Nanobody mutations against ribosomal protein uS8

The target was uS8, a protein of the small ribosomal subunit, from Candidatus Liptonbacteria. The site was a lysine-rich surface of strands and loops beside a helix.

Target sequence: MYYDTIIRIKNASAVGKEKVKIPFTKMDEAILNILSKFRYVKSITKKGRGIKRILDVELSYRENGQPRVSEIKFISKPQKRVYKSYSDLYSVRSGYGLGIISTPKGIMTVEDARKEKVGGEYLFQVW

Starting nanobody sequence: QVKLEESGGGLVQAGGSLRLSCAASGSISSIDSMGWFRQAPGKEREFVADIFLEEGFKYYADSVKGRFTIYRDNYKNTVYLQMNSLKPEDTAVYYCNAEEYDTEAEYWGQGTQVTVSS

Backbone model:
Amino acid sequence: MYYDTIIRIKNASAVGKEKVKIPFTKMDEAILNILSKFRYVKSITKKGRGIKRILDVELSYRENGQPRVSEIKFISKPQKRVYKSYSDLYSVRSGYGLGIISTPKGIMTVEDARKEKVGGEYLFQVW
Amino acid sequence: QVKLEESGGGLVQAGGSLRLSCAASGSISSIDSMGWFRQAPGKEREFVADIFLEEGFKYYADSVKGRFTIYRDNYKNTVYLQMNSLKPEDTAVYYCNAEEYDTEAEYWGQGTQVTVSS
Repeated sequence: MYYDTIIRIKNASAVGKEKVKIPFTKMDEAILNILSKFRYVKSITKKGRGIKRILDVELSYRENGQPRVSEIKFISKPQKRVYKSYSDLYSVRSGYGLGIISTPKGIMTVEDARKEKVGGEYLFQVW
Repeated sequence: QVKLEESGGGLVQAGGSLRLSCAASGSISSIDSMGWFRQAPGKEREFVADIFLEEGFKYYADSVKGRFTIYRDNYKNTVYLQMNSLKPEDTAVYYCNAEEYDTEAEYWGQGTQVTVSS
């Protein structure tokens, strides 16, 4: 589940690790590629074979040593799923955060979902 | 240099249980995962189970899911394979395997025979 992946990244960043291993899923790869594009993580490398495949995530830090992943807010949860139309999607933390949404067109940012005029399941926010 | 030593093989009747052990020694700090492959006479070596030593992720071949359990010791240098509900089809030489994911290095034990009689 992507919840465990995001929590693992936050916890590893909080203790200053350089890398963290995540079991491979297509959903986690899509999420992590977006986080890499927006520099919340430094890089993502797929390693291993077959069912033993993992995503090796290089963590990102500011010049002062603080994690780039500062806070995570889960929006949709297994016990209460949250869906939004594209017109109900707004900037995160006045534009300096990132919202991640699962749509019929794929996993994307809130900003891209607005441009594509697609709604979906609002997964989490990061800043 | 990494050395792998298997133990726990033997002869058991169908429906029985065995526990295999594999102890790693030497330059083991870079090993990411340890696990088991098996090879029956005349067949290719096949994956059985694996565990990531630090993270605890576990993987199983479909043929052993629900019957076999892989786990590691607290020092993360020994892995165990608990094999329950054994079938004659599980008869093989079982090899311990260790992998370093960054370098793609693999290490193999000498193997331990498991024989399941009906």

Residues are numbered sequentially along each chain, not by an antibody scheme, and belong to the binder unless marked as the target's. All structures and effects on binding came from calculation, and none was measured.

In the starting design, which was the first lead, Asp32 in CDR1 and Glu55 in CDR2 formed salt bridges with target Lys21. Asp50 in CDR2 and Glu99 in CDR3 paired with target Lys52, and Asp102 in CDR3 with target Lys47. Framework Phe47 and the CDR residues Phe52, Phe57, Tyr59 and Tyr101 supplied aromatic packing.

Trial 1 changed Phe52 to Leu and Gly56 to Arg, both in CDR2, and the predicted effect was strongly negative. Phe52 had rested against target Lys21 and Ile54, while Gly56 had no lasting contact. The variant could not be placed reliably on the target. Losing the flat ring or adding positive charge near a basic surface could each have been responsible.

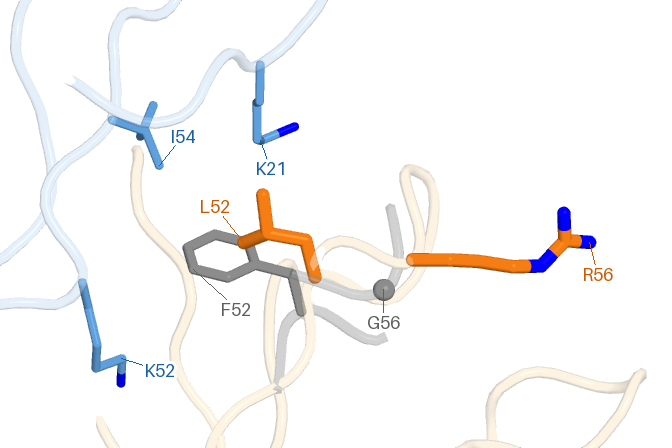
Phe52 to Leu and Gly56 to Arg near target Lys21, Lys52 and Ile54, with old side chains gray, new ones orange and target residues blue. Throughout, dashed lines are the polar contacts of just the one model drawn; the text counts only contacts that most of the models share.

In trial 2, Tyr59 to Gln with Tyr101 to Phe scored far below the current lead. Tyr59 had covered target Ile51 and Lys52. Tyr101 had lain against target Lys47, Gly48 and Ile54 and hydrogen-bonded to the backbone of target Lys52. No dependable binding mode remained, perhaps because one position lost its ring and the other its hydroxyl.

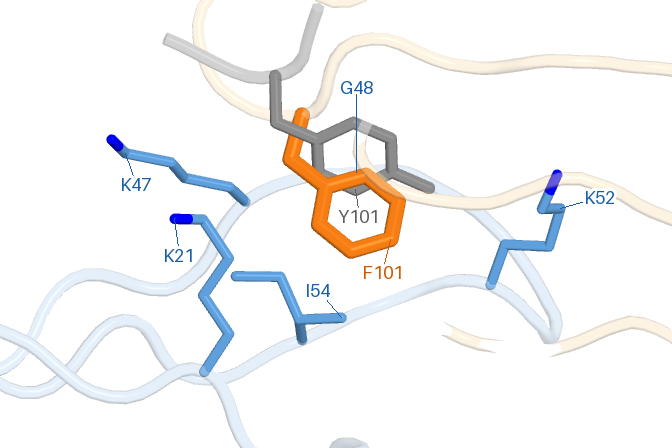
Tyr101 to Phe with target Lys21, Lys47, Gly48, Lys52 and Ile54.

Trial 3 changed Tyr59 to Arg, which outperformed the current lead in silico by a wide margin. Where tyrosine had only packed, arginine hydrogen-bonded to the backbone of target Ile51, Lys52 and Arg53 and lay against target Pro23 and Lys52. Its long reach and hydrogen-bond donors probably outweighed repulsion from that lysine. Phe52 also gained contact with target Ile22 and Pro23, although Glu99 lost its salt bridge. This variant became the lead.

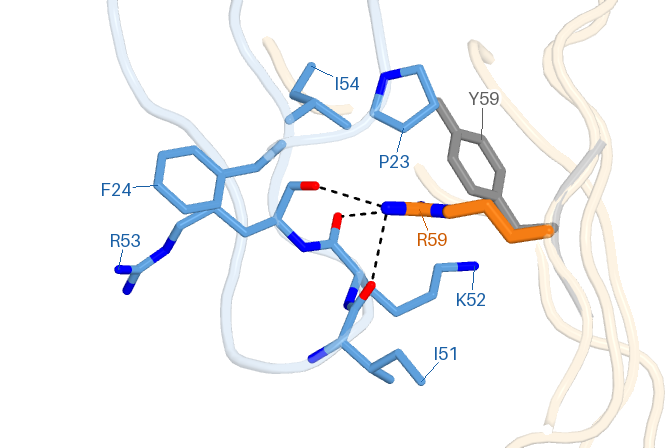
Tyr59 to Arg by target Pro23 and Ile51 through Ile54, with the old binder overlaid on the new pose.

Trial 4 combined Glu55 to Asp with Glu106 to Asp in CDR3, and the calculation favored the pair. Glu55 had touched target Val20 and Lys21 and made backbone hydrogen bonds involving target Arg8 and Lys21. The shorter aspartate traded these for a salt bridge with target Arg8 on the helix, and Ser33 gained a hydrogen bond to target Lys52. Position 106 stayed off the interface, making Asp55 the likelier, though unproven, cause. Both mutations were kept.

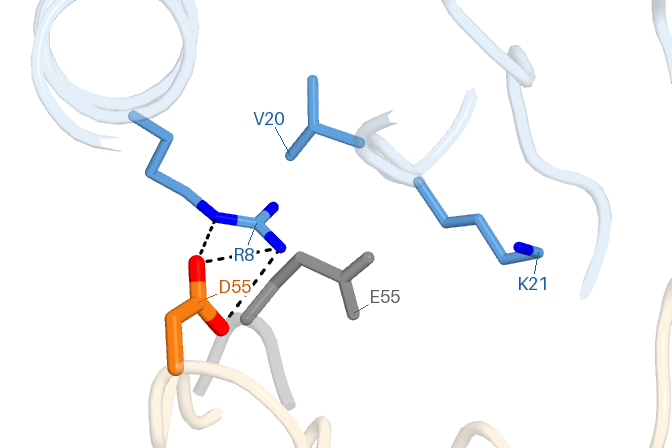
Glu55 to Asp with target Arg8, Val20 and Lys21.

In trial 5, Arg59 to Tyr together with Tyr101 to Ala was predicted to be very harmful. In the current lead, Arg59 bonded to the backbone of target Ile51, and Tyr101 spanned target Lys21, Lys47, Gly48, Lys52 and Ile54. Alanine could hardly fill that space, and the variant had no convincing placement, but either mutation may have contributed.

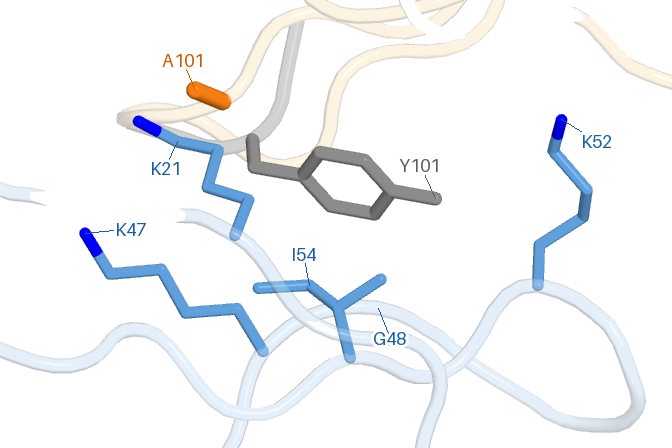
Tyr101 to Ala, overlaid on the earlier pose, with target Lys21, Lys47, Gly48, Lys52 and Ile54.

Trial 6 shortened Glu104 to Asp in CDR3, with essentially no predicted effect. The glutamate had only grazed target Lys47 and Gly48, and the aspartate made no regular contact. With the charge preserved, there was apparently little to lose. The lead was unchanged.

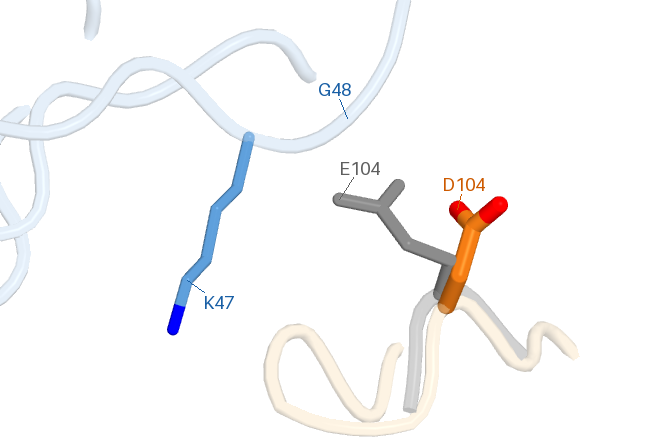
Glu104 to Asp beside target Lys47 and Gly48.

Phe57 to Gln, the sole mutation in trial 7, was strongly disfavored by the calculation. This CDR2 ring had packed against target Asp4 and Arg8 on the helix and target Pro23 on a strand. With glutamine, the complex became uncertain. A flexible polar side chain presumably could not replace a broad face suited to proline and the flank of arginine.

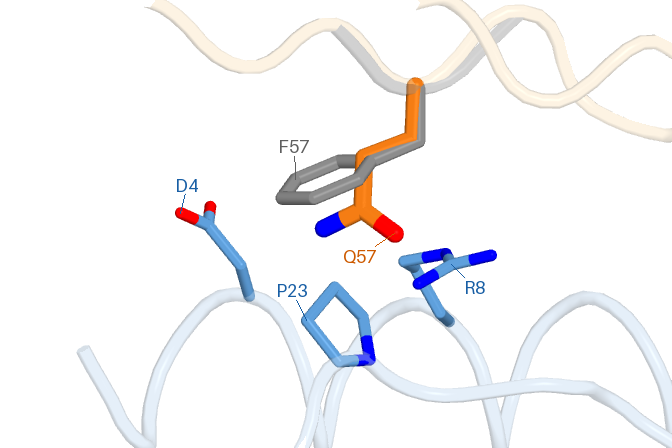
Phe57 to Gln, overlaid on the earlier pose, with target Asp4, Arg8 and Pro23.

Trial 8 paired Phe52 to Leu with Arg59 to Tyr and underperformed badly in silico. The mutations removed both the ring that sat against target Lys21, Pro23 and Ile54 and the arginine that gripped the target's loop backbone. No trustworthy complex emerged. Both variants carrying Leu52 had fared poorly, though each also had a second mutation.

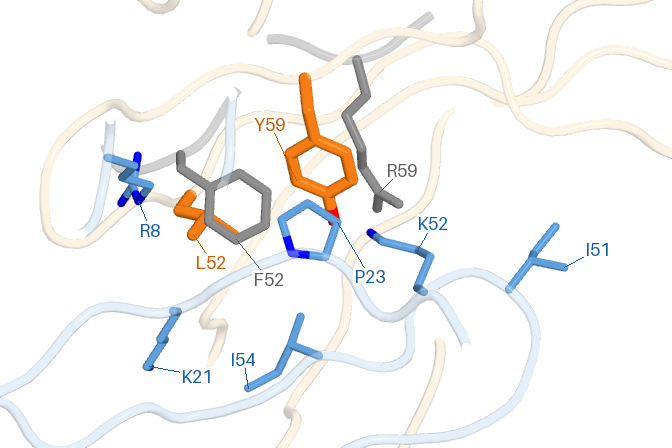
Phe52 to Leu and Arg59 to Tyr with target Arg8, Lys21, Pro23, Ile51, Lys52 and Ile54.

For trial 9, Glu54 to Asp in CDR2 and Tyr101 to Leu, the predicted effect was heavily negative. Glu54 had packed and formed a salt bridge with target Lys17, whereas aspartate kept only a backbone hydrogen bond to it. Leu101 still touched target Lys21 and Ile54 but no longer reached target Lys47, Gly48 or Lys52. Both shorter side chains gave up contacts, so the cost may have been shared.

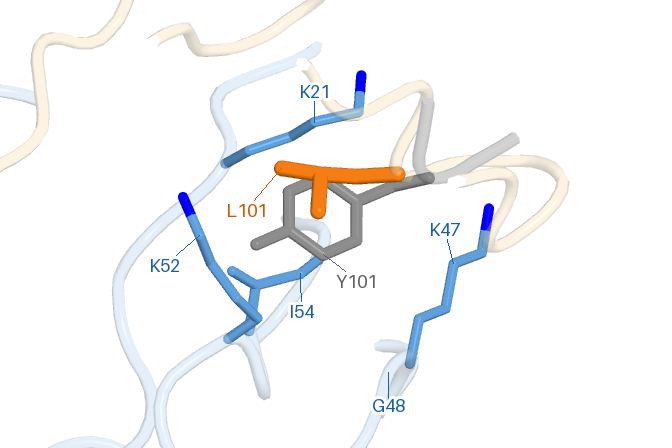
Tyr101 to Leu with target Lys21, Lys47, Gly48, Lys52 and Ile54.

Trial 10 introduced Asp32 to Gly and Arg59 to Leu, which together scored far below the current lead. Glycine could not reproduce the salt bridge to target Lys21, and the leucine side chain could not hydrogen-bond to the backbone of target Ile51. With both polar links removed, the binder's position was poorly defined.

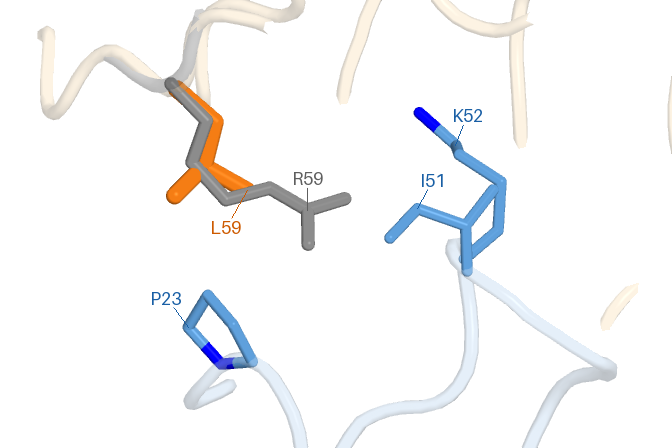
Arg59 to Leu, overlaid on the earlier pose, with target Pro23, Ile51 and Lys52.

In trial 11, Ser30 to Gly in CDR1 with Glu99 to Asp was predicted to be helpful. Glu99 had merely leaned on target Lys52, while Asp99 formed a salt bridge with it, and Tyr101 stopped packing on that lysine. The shorter acid seemed better placed to meet the lysine's charged tip. Position 30 had no persistent contact either way, but an effect on loop shape could not be excluded. Both mutations were carried forward.

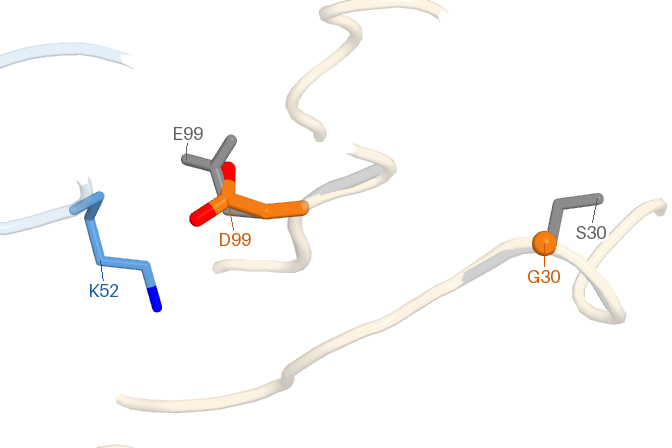
Glu99 to Asp and Ser30 to Gly, shown with target Lys52.

Trial 12 changed Arg59 to Tyr alone, and it underperformed the current lead in silico. Tyrosine kept the contact with target Pro23 but lost the hydrogen bond to the backbone of target Ile51. Phe47 also slipped off target Ile51, and Tyr101 lost its backbone bond to target Lys52. Despite new hydrogen bonds from Asn97 and Glu104, this suggested that arginine helped seat the whole target loop.

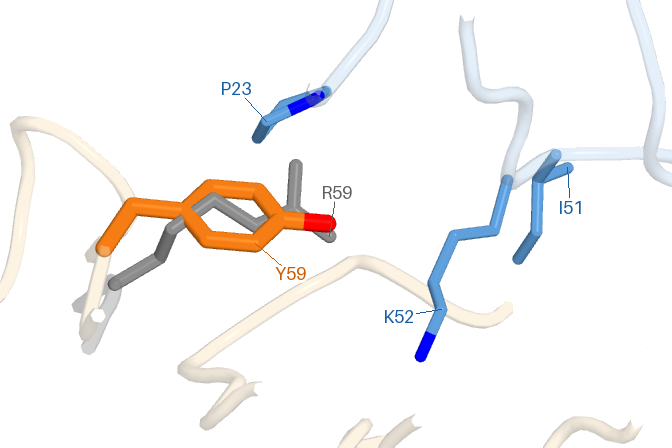
Arg59 to Tyr with target Pro23, Ile51 and Lys52.

Trial 13, Asp32 to Ile, was predicted to be highly harmful. Isoleucine still packed against target Lys21 but could not form the salt bridge. Tyr101 lost contact with the same lysine, and Glu104 came away from target Lys47 and Gly48. Position 32 appeared to need charge pairing more than hydrophobic bulk.

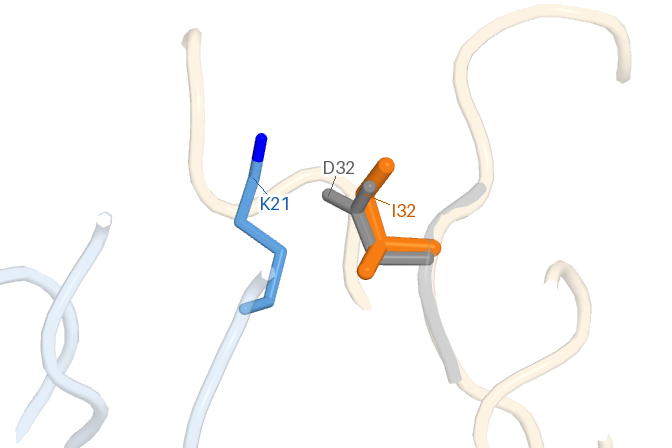
Asp32 to Ile beside target Lys21.

Trial 14 joined Phe52 to Asp with Asp55 to Glu, and the calculation strongly disfavored the result. Asp52 exchanged the ring's packing on target Lys21, Pro23 and Ile54 for a salt bridge to that lysine, which Glu54 now also engaged. Glu55 left target Arg8 for target Val20 and Lys21, and Asp50 lost its salt bridge to target Lys52. Gathering acids around one lysine seemed poor compensation for these losses.

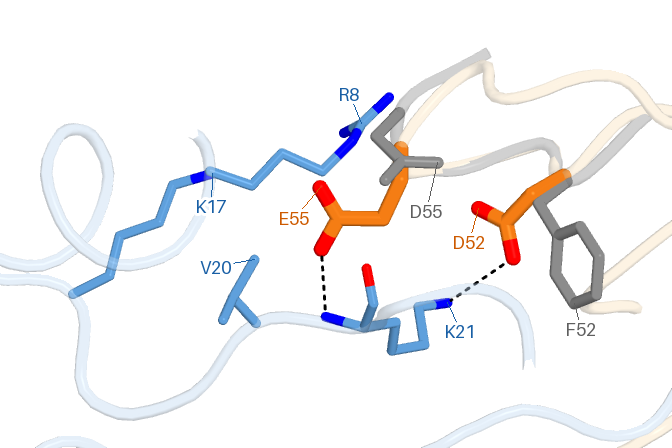
Asp55 to Glu and Phe52 to Asp near target Arg8, Lys17, Val20 and Lys21, with the old binder overlaid on the new pose.

In trial 15, Glu104 to Trp scored below the current lead. In this lead, the glutamate packed on target Lys47 and hydrogen-bonded to the backbone of target Gly48. Tryptophan touched both residues but lost the bond. Since aspartate had earlier been predicted harmless, a negative charge near this basic loop may have mattered more than the bond itself.

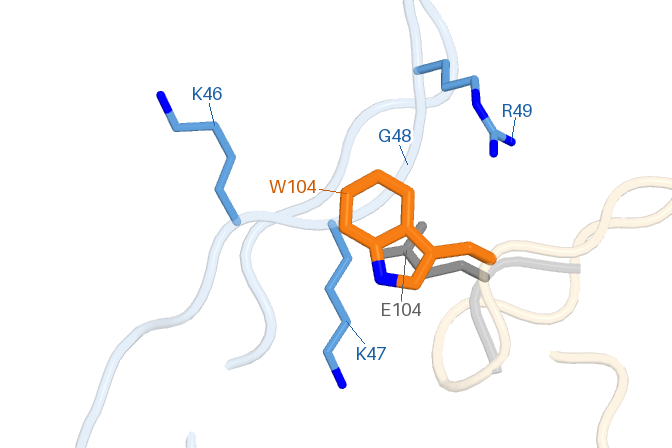
Glu104 to Trp along target Lys46, Lys47, Gly48 and Arg49.

Trial 16 changed Ser33 to Asp in CDR1 and Arg59 to Asp, with a large negative predicted effect. Asp33 turned a hydrogen bond with target Lys52 into a salt bridge, but Asp59 retained only the contact with target Pro23. As with Tyr59 in trial 12, Phe47 lost target Ile51 and Tyr101 lost its backbone bond. Extra acid apparently could not replace arginine's hold on the loop, though Asp33 may have carried its own cost.

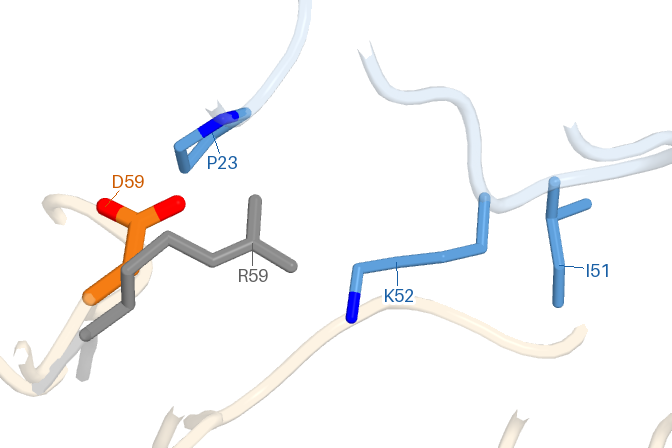
Arg59 to Asp with target Pro23, Ile51 and Lys52.

Trial 17 combined Phe52 to Asp with Ala105 to Val in CDR3 and greatly underperformed in silico. No credible binding mode was found. Ala105 had not been in steady contact, so suspicion fell on placing a small charged group where the ring had met nonpolar target Pro23 and Ile54.

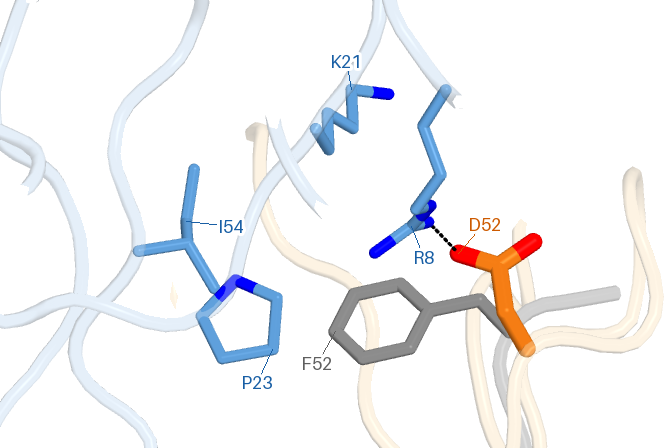
Phe52 to Asp with target Arg8, Lys21, Pro23 and Ile54.

In trial 18, Ser33 to Tyr with Glu104 to Arg was predicted to be severely harmful. Ser33 had hydrogen-bonded to target Lys52, and Glu104 had sat by target Lys47 and Gly48. The variant could not be positioned with confidence. Tyrosine may have crowded the first lysine, and arginine may have been repelled by the second.

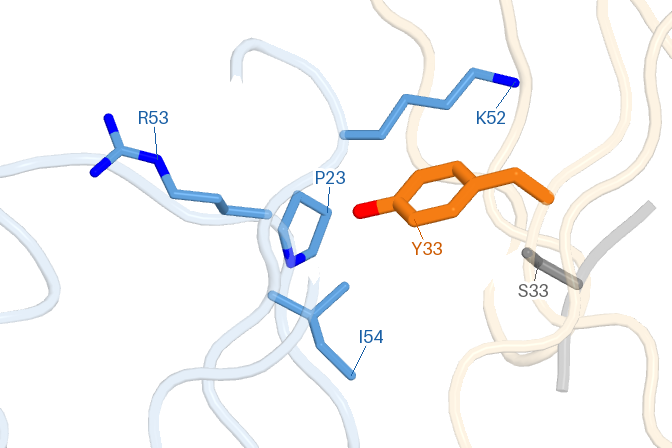
Ser33 to Tyr with target Pro23, Lys52, Arg53 and Ile54.

The best design overall came from trial 11. It carried Ser30 to Gly, Glu55 to Asp, Tyr59 to Arg, Glu99 to Asp and Glu106 to Asp, had a confidently modelled interface, and scored far above the start.

Final sequence: QVKLEESGGGLVQAGGSLRLSCAASGSISGIDSMGWFRQAPGKEREFVADIFLEDGFKRYADSVKGRFTIYRDNYKNTVYLQMNSLKPEDTAVYYCNADEYDTEADYWGQGTQVTVSS

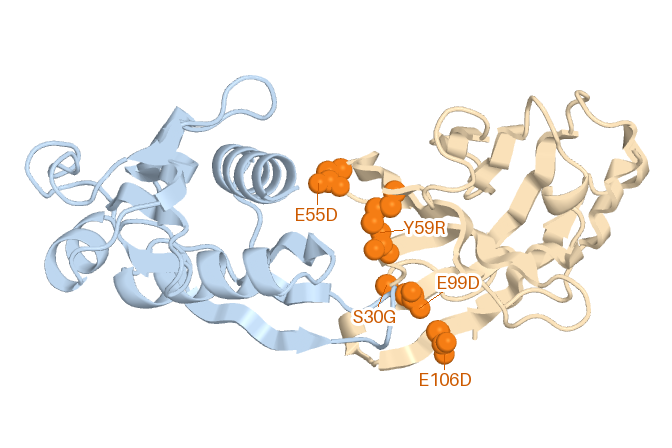
The whole final complex, with the target pale blue, the binder pale orange and side chains that differ from the start as orange spheres.

The predictions favored well-placed acids against this target's basic residues: Asp32 for target Lys21, Asp50 and Asp99 with the small, polar Ser33 for target Lys52, Glu54 for target Lys17, Asp55 for target Arg8, and Asp102 and Glu104 by target Lys47. Among these they favored aromatic rings, with Phe57 over target Arg8 and Pro23, Phe52 over target Lys21, Pro23 and Ile54, and Tyr101 packing on the target's loop and bonding to its backbone. Framework Phe37 and Phe47 covered target Ile51. Position 59 did best with arginine, whose backbone hydrogen bonding seemed to justify a positive charge on a positive surface.

Single mutations supported Asp32, Phe57, Arg59 and an acid at 104, while the case for Phe52 and Tyr101 rested on paired mutations. The calculations argued against shrinking the rings, replacing acids with hydrophobic side chains, and adding negative charge at the expense of packing or backbone hydrogen bonds.